# Shaping a minibinder for a bacterial HIT domain protein

The target is a bacterial HIT domain-containing protein. Its largely helical binding site combines hydrophobic patches with many charged side chains.

Target sequence: MDTLFAPWRMEYLVGEKVDGCIFCKCSVRCDEFVLYDGKNVFVMMNKYPYVNGHLMIIPNRHVGKYEELTQVERIEIFNLLETAIKALRESLNPSGFNVGMNIGKAAGAGVEEHIHLHVIPRWEGDTNFMSVVGNVRVIPEDVETTAAKLAPLFKKYHREGR

Starting binder, 90 residues in three helices: SQEERFQALFAELVAVQERYIARLQRMVDDPGTSPMEFLQKRKAGLNESADYVADLLEIAEGNEELKREAFSSNLRFRRKLRELKEEFFQ

The two are predicted to dock like this:
């Protein structure tokens, strides 16, 4: 079997990080995790989730302070939050949600210079399992299967919300 | 009928998916294909498949078996596109 040798392809994939920001251009570089591309905001699954269906709503623009988001960006984030909740309810039937941002280093933000909204579905008892097992991830469904269900649901519910 | 409308659109989805797979495979095999061109085409395929599945889910309202068929088709397609991405960047 002849294999095409194209090392410049991988260099392109790894070389497009912008000043160490994992979210910039992630809608292209990490497309298997992307659930929806909006005009100013995209939605992606967390690559290393502790909870199935943990996703993030992220402005395309590199901005780290909430007050620097444009009104259009804030509205789009909030509309996609509604869409995310509907999609997660239909797909995974969670008992509840935690929704929030980590803004600034003191709040524990891992990417302090690119703001993002976490949407975390919750089930009864899920926190206790993680506390007992420590850092062991328990994912009942693989990310690929979940993305295959959620991406169409984002299309469905975001159209209905417009 | 629901099933007739579903099967007609489902056939369109499968045809679209097959065309994207064939095009992406040609791009994998062509050393002149830029990484950005490949990634953009792959993303277009993922999005178009998701659009078709969204329409299929609306047709399939109340029918869990048809919904499962639509989701399964999307999953198979996404797995194939992941394989193509792995081949392109190896």
């Amino acid at each position: 079997m002849d294999t095409l040798f194209a090392p410049w392809r991988m260099e392109y994939l790894v070389g497009e990080k912008v000043d160490g920001c994992i979210f910039c251009k992630c809608s292209v570089r990490c497309d298997e995790f992307v659930l929806y591309d909006g005009k100013n905001v995209f939605v992606m699954m967390n690559k290393y989730p502790y909870v199935n269906g943990h996703l993030m709503i992220i402005p395309n623009r590199h901005v780290g302070k909430y007050e620097e988001l444009t009104q259009v960006e804030r509205i789009e984030i909030f509309n996609l939050l509604e869409t995310a909740i509907k999609a997660l309810r239909e797909s995974l039937n969670p008992s509840g949600f935690n929704v929030g941002m980590n803004i600034g280093k003191a709040a524990g933000a891992g990417v302090e210079e690119h703001i993002h909204l976490h949407v975390i579905p919750r089930w009864e008892g899920d926190t206790n399992f993680m506390s007992v097992v420590g850092n062991v991830r328990v994912i009942p469904e693989d990310v690929e299967t979940t993305a295959a269900k959620l991406a169409p649901l984002f299309k469905k519910y975001h159209r209905e919300g417009r | 009928s629901q099933e007739e409308r579903f099967q007609a659109l489902f056939a369109e989805l499968v045809a679209v998916q097959e065309r994207y797979i064939a095009r992406l495979q040609r791009m994998v095999d062509d050393p002149g294909t830029s990484p950005m061109e490949f990634l953009q085409k792959r993303k277009a395929g993922l999005n178009e498949s998701a659009d078709y599945v969204a329409d299929l889910l609306e047709i399939a309202e109340g029918n869990e078996e048809l919904k499962r068929e639509a989701f399964s088709s999307n999953l198979r397609f996404r797995r194939k596109l992941r394989e193509l991405k792995e081949e392109f960047f190896q």

All structures and binding outcomes here are computed predictions, not assay measurements. Each candidate is compared with the parent sequence, the best design so far. Replaced residues belong to the binder, and their contact partners to the target.

## Candidate 1

Leu57, in helix 2, grazes Pro152 and Leu153. What does Leu57 to Val do?

Result: It is predicted to bind better and becomes the parent sequence. Valine brushes Glu90, Leu153 and Lys156, while binder Lys67 gains a salt bridge to Glu90. The shorter side chain may let the helices settle more comfortably.

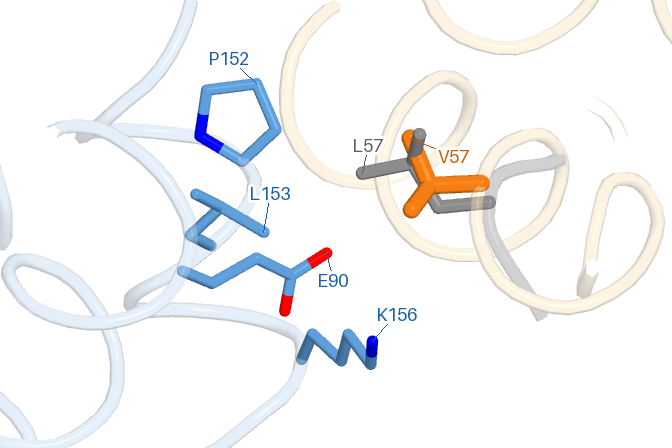
Leu57 to Val near Glu90, Pro152, Leu153 and Lys156, with the old side chain gray, the new orange and target residues blue. Here and below, any dashes link polar atoms that lie close in one sampled model; a bond that most other predictions lack is treated as absent in the text.

## Candidate 2

Leu46 contacts Asp31, Ala50 rests against Ala151, Pro152 and Lys155, and Asn74 hydrogen-bonds to Ala148's backbone. How do Leu46 to Asn, Ala50 to Gly and Asn74 to Asp fare?

Result: A large predicted loss, with no reliable binding arrangement. Reduced hydrophobic surface and a missing hydrogen-bond donor could both contribute.

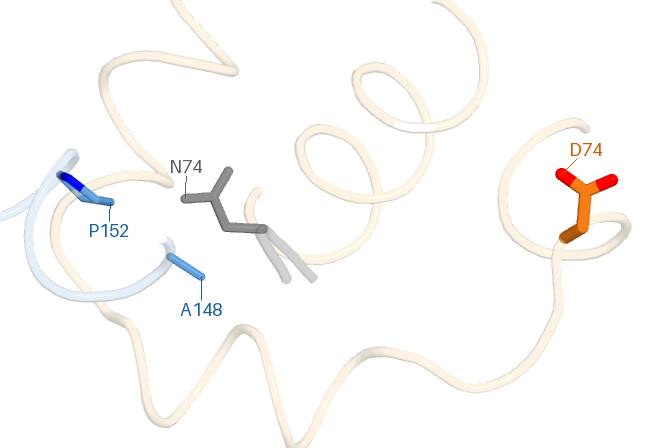
Asn74 to Asp, overlaid on the parent pose, near Ala148 and Pro152.

## Candidate 3

Asn47, in helix 2, hardly reaches Asp37 and Lys155. Does Asn47 to Ser matter?

Result: Predicted binding is essentially unchanged. Serine hydrogen-bonds to Lys155, but binder Lys43 stops packing against Asp37, perhaps offsetting that.

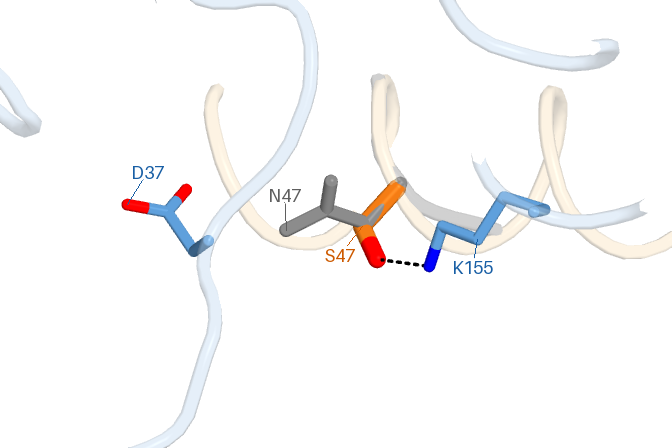
Asn47 to Ser beside Asp37 and Lys155.

## Candidate 4

Arg42 forms a salt bridge with Asp31, Arg79 with Asp142 and Glu144, and Ala50 meets Ala151, Pro152 and Lys155. What follows Arg42 to Lys, Ala50 to Leu and Arg79 to Asp?

Result: The candidate is predicted to bind far worse. Lys42 and Leu50 keep the old partners, but Asp79 has none. Repulsion from the acidic patch is plausible, as is crowding by leucine.

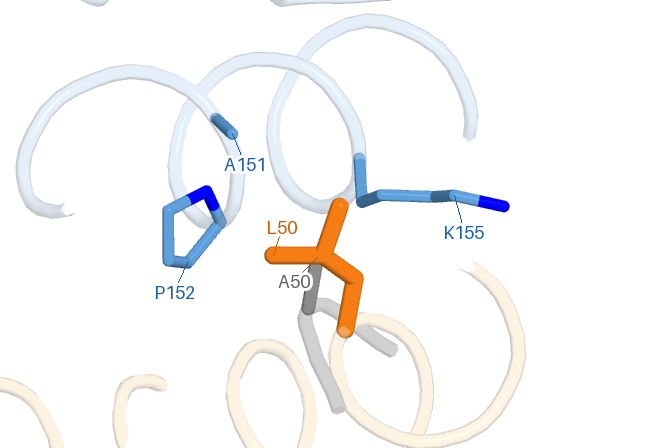
Ala50 to Leu against Ala151, Pro152 and Lys155.

## Candidate 5

Glu58, in helix 2, lies against Lys156. What about Glu58 to Leu?

Result: The prediction barely moves. Leucine also packs against Lys156, suggesting that this contact needs no negative charge.

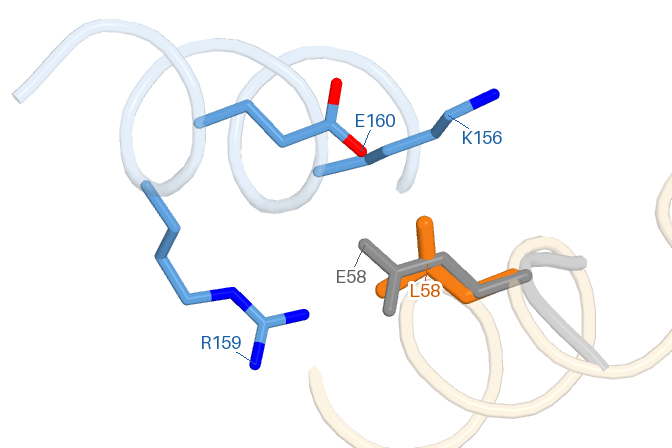
Glu58 to Leu near Lys156, Arg159 and Glu160.

## Candidate 6

Glu58 touches Lys156, Arg78 contacts Ala147, Ala148 and Glu32's backbone, and Phe88 holds Arg9. How do Glu58 to Ser, Arg78 to Phe and Phe88 to Pro compare?

Result: They are predicted to destabilize the complex, and the binder shifts. Ser58 makes only glancing contact, Phe78 lies against Glu32 and Glu144, and Pro88 disengages. Binder Val28 and Asp30 lose their backbone hydrogen bonds to Arg9, so weaker anchoring there may contribute.

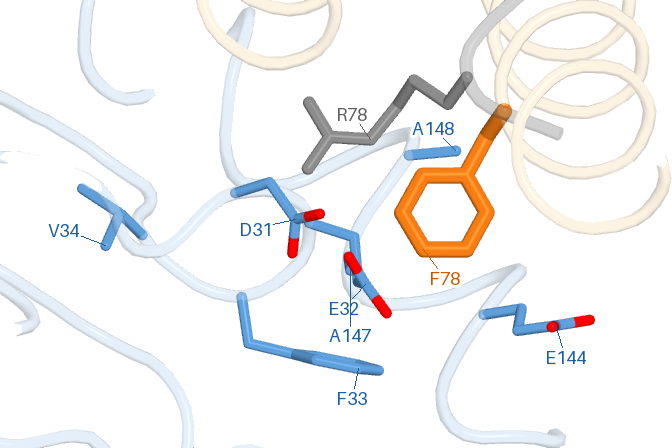
Arg78 to Phe among Glu32, Glu144, Ala147 and Ala148.

## Candidate 7

Met36 touches Tyr12, Lys43 pairs with Asp37 and Ser27's backbone, and Asn74 bonds to Ala148's backbone. What comes of Met36 to Phe, Lys43 to Gln and Asn74 to Tyr?

Result: This candidate is inferior by the score. Phe36 meets Cys26, Gln43 meets Cys30, and Tyr74 covers Ala148 and Pro152. The new packing apparently cannot repay the lost salt bridge and hydrogen bonds.

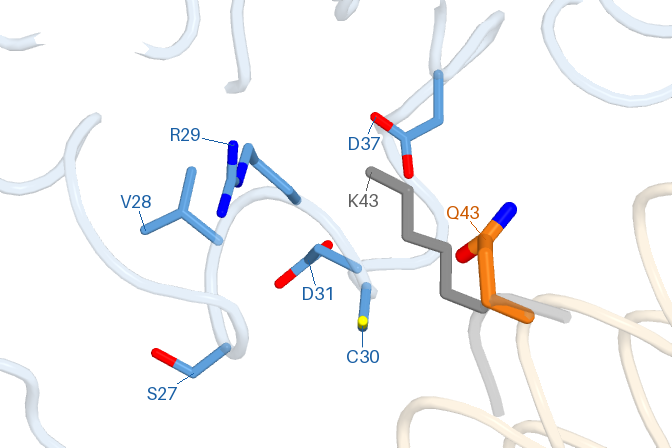
Lys43 to Gln near Ser27, Cys30 and Asp37.

## Candidate 8

Met36 contacts Tyr12, Phe71 contacts Lys149 and Leu153, and Phe89 covers Arg9, Met10 and Leu13. How do Met36 to Leu, Phe71 to Trp and Phe89 to Leu perform?

Result: Binding is predicted to be much weaker. Leu36 loses contact, Trp71 retains only Lys149, and Leu89 merely skims Arg29. Backbone bonds to Arg9 also vanish, suggesting that shape matters even among hydrophobic residues.

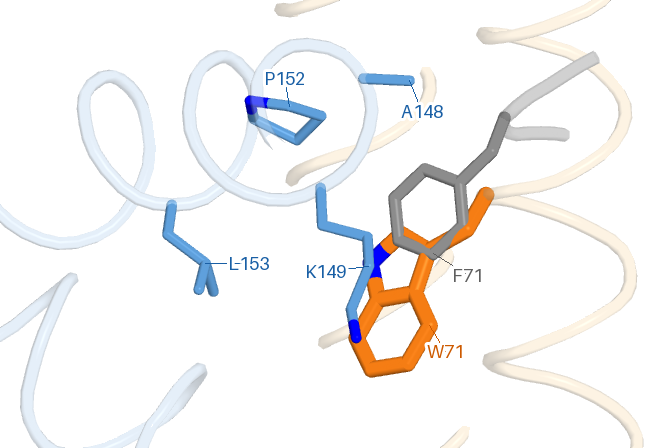
Phe71 to Trp near Lys149 and Leu153.

## Candidate 9

Arg42 pairs with Asp31, Asn47 skims Asp37 and Lys155, and Glu64 has no steady partner. What happens with Arg42 to Phe, Asn47 to Ser and Glu64 to Arg?

Result: A predicted gain, and all three carry into the parent sequence. Phe42 packs against Glu32, Ser47 hydrogen-bonds to Lys155, and Arg64 remains unengaged. Binder Met36 now reaches Cys26, while Leu39 and Lys43 reach Cys30. Serine alone was neutral, so the ring may help, though its effect is not isolated.

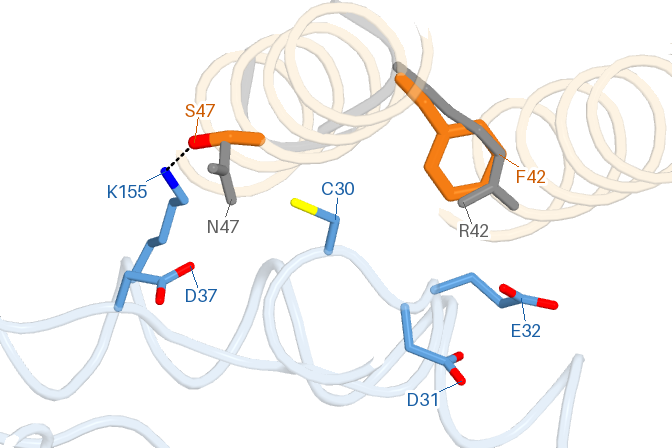
Arg42 to Phe and Asn47 to Ser near Asp31, Glu32 and Lys155.

## Candidate 10

Leu39 touches Cys30, Ala54 sits against Pro152, Lys155 and Lys156, and Lys85 pairs with Glu32. What do Leu39 to Phe, Ala54 to Val and Lys85 to Asn bring?

Result: The candidate is far inferior by the score, and its placement is uncertain. Added bulk in helix 2 or the removed positive charge could be responsible.

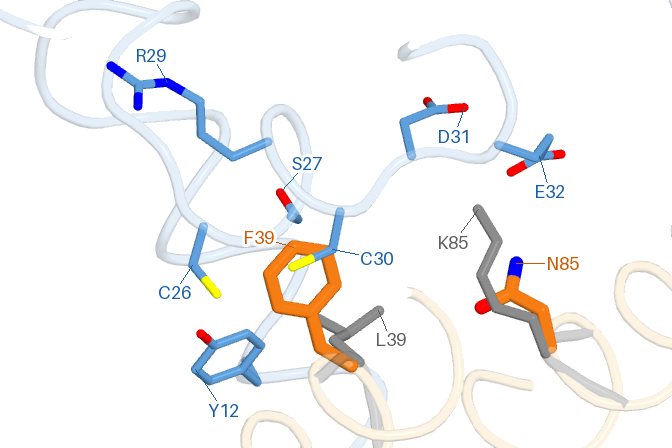
Leu39 to Phe and Lys85 to Asn, overlaid on the parent pose, near Cys30 and Glu32.

## Candidate 11

Asp55, in helix 2, forms a salt bridge with Arg159. How does Asp55 to Glu fare?

Result: It is predicted to bind worse. Glutamate finds no lasting partner, and binder Met27, Val28 and Asp30 lose their backbone bonds to Arg9. That distant loosening may matter, but the local contacts do not explain it.

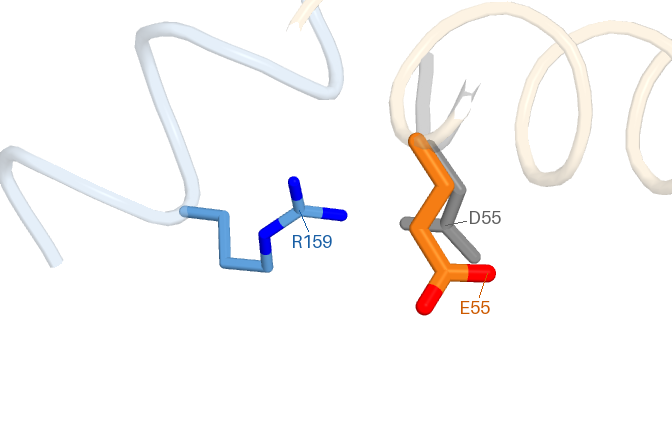
Asp55 to Glu near Arg159.

## Candidate 12

Phe42, in helix 2, rests against Glu32. What does Phe42 to Met change?

Result: Weaker binding is predicted. Methionine only grazes Glu32, and binder Met27 loses its bond to Arg9. A flat ring probably covers the glutamate's carbon chain better than a flexible side chain does.

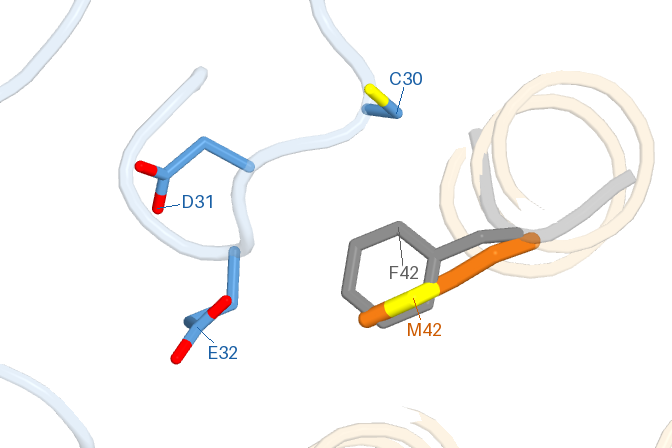
Phe42 to Met near Cys30, Asp31 and Glu32.

## Candidate 13

Arg82, in helix 3, packs against Glu144 and forms a salt bridge with it. What follows Arg82 to Glu?

Result: This single replacement brings a large predicted loss, leaving no dependable pose. Charge reversal probably turns attraction to Glu144 into repulsion.

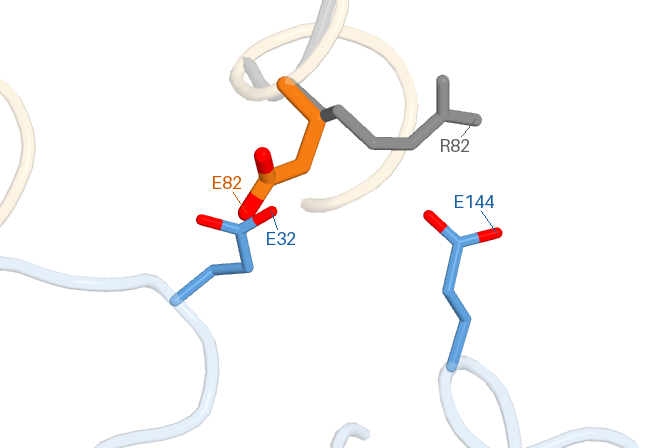
Arg82 to Glu, overlaid on the parent pose, near Glu32 and Glu144.

## Candidate 14

Asp29 brushes Leu4, Leu39 contacts Cys30, and Val57 lightly touches Glu90, Leu153 and Lys156. How do Asp29 to Ile, Leu39 to Lys and Val57 to Trp compare?

Result: They are predicted to destabilize the complex greatly. Ile29 has no steady contact, Lys39 pairs with Glu16, and Trp57 presses against Lys149, Pro152 and Leu153. Binder Ala54 and Glu58 lose Lys156, and Lys67 loses Glu90, so tryptophan may wedge this region open.

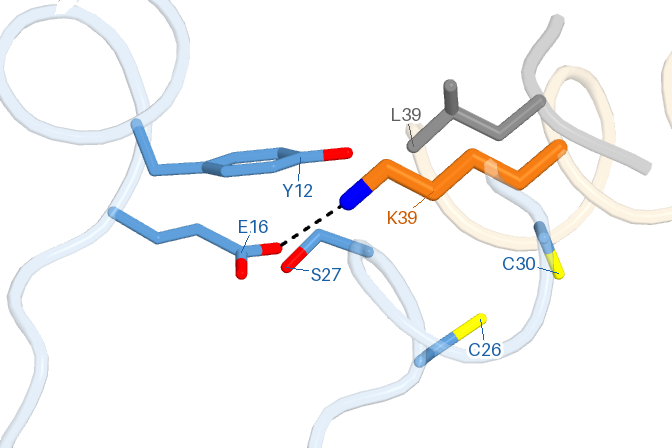
Leu39 to Lys near Glu16, Cys26 and Cys30.

## Candidate 15

Pro35, early in helix 2, touches Tyr12. Does Pro35 to Ala make a difference?

Result: The two are about level by the score. Alanine keeps the Tyr12 contact, so a small nonpolar group seems sufficient.

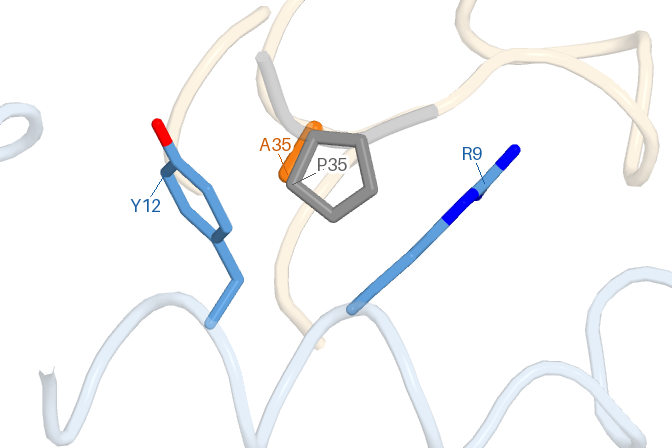
Pro35 to Ala near Arg9 and Tyr12.

## Candidate 16

Asp55 pairs with Arg159. What does Asp55 to Gly do?

Result: Predicted binding holds steady, although glycine makes no stable contact. The bridge appears dispensable, so its loss alone is unlikely to explain the glutamate result.

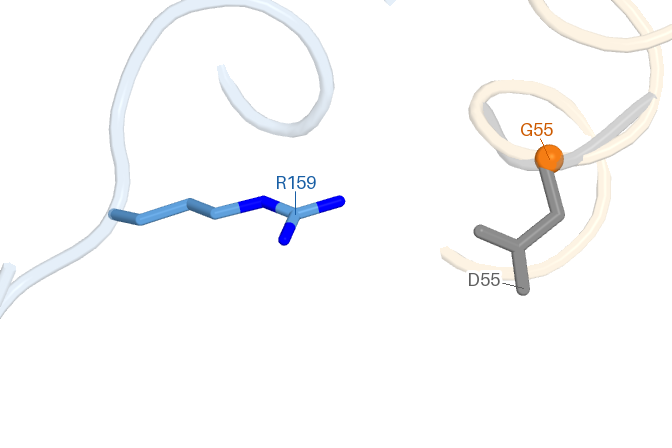
Asp55 to Gly near Arg159.

## What the target wants

The best design is candidate 9, predicted to bind far better than the start, with a confidently modelled interface. It carries Leu57 to Val, Arg42 to Phe, Asn47 to Ser and Glu64 to Arg.

Final sequence: SQEERFQALFAELVAVQERYIARLQRMVDDPGTSPMEFLQKFKAGLSESADYVADLVEIAEGNRELKREAFSSNLRFRRKLRELKEEFFQ

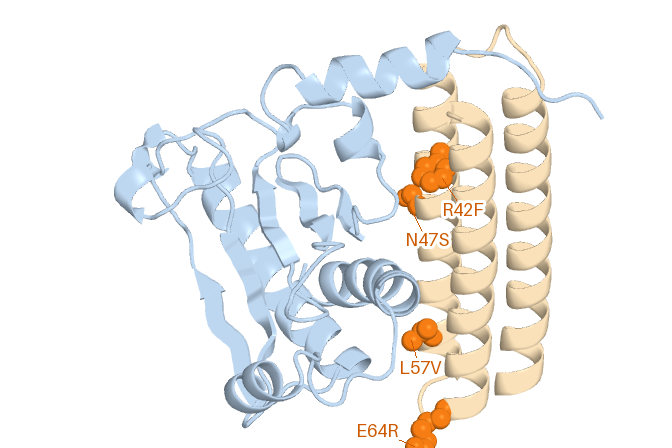
The final complex, with the target pale blue, the binder pale orange and changed side chains as orange spheres.

The predictions favor positive binder residues facing the target's acidic patches. Arg82 against Glu144 is the clearest case; Arg79, Lys43 and Lys85 are supported only by combined replacements. They also favor phenylalanine over methionine at binder position 42, and valine over leucine at 57.

Grouped changes further suggest keeping binder Ala50 and Ala54 small beside target Pro152, and preserving the hydrogen bonds from binder Asn74 and Arg78. Binder Phe71 sits against Lys149 and Leu153, while Phe88, Phe89 and the backbone near Val28 hold target Arg9.

Binder positions 35, 55 and 58 tolerate alanine, glycine and leucine respectively. The predictions argue against glutamate at 55 or 82 and, less directly, against added bulk near target Pro152 or anything that loosens the hold on Arg9.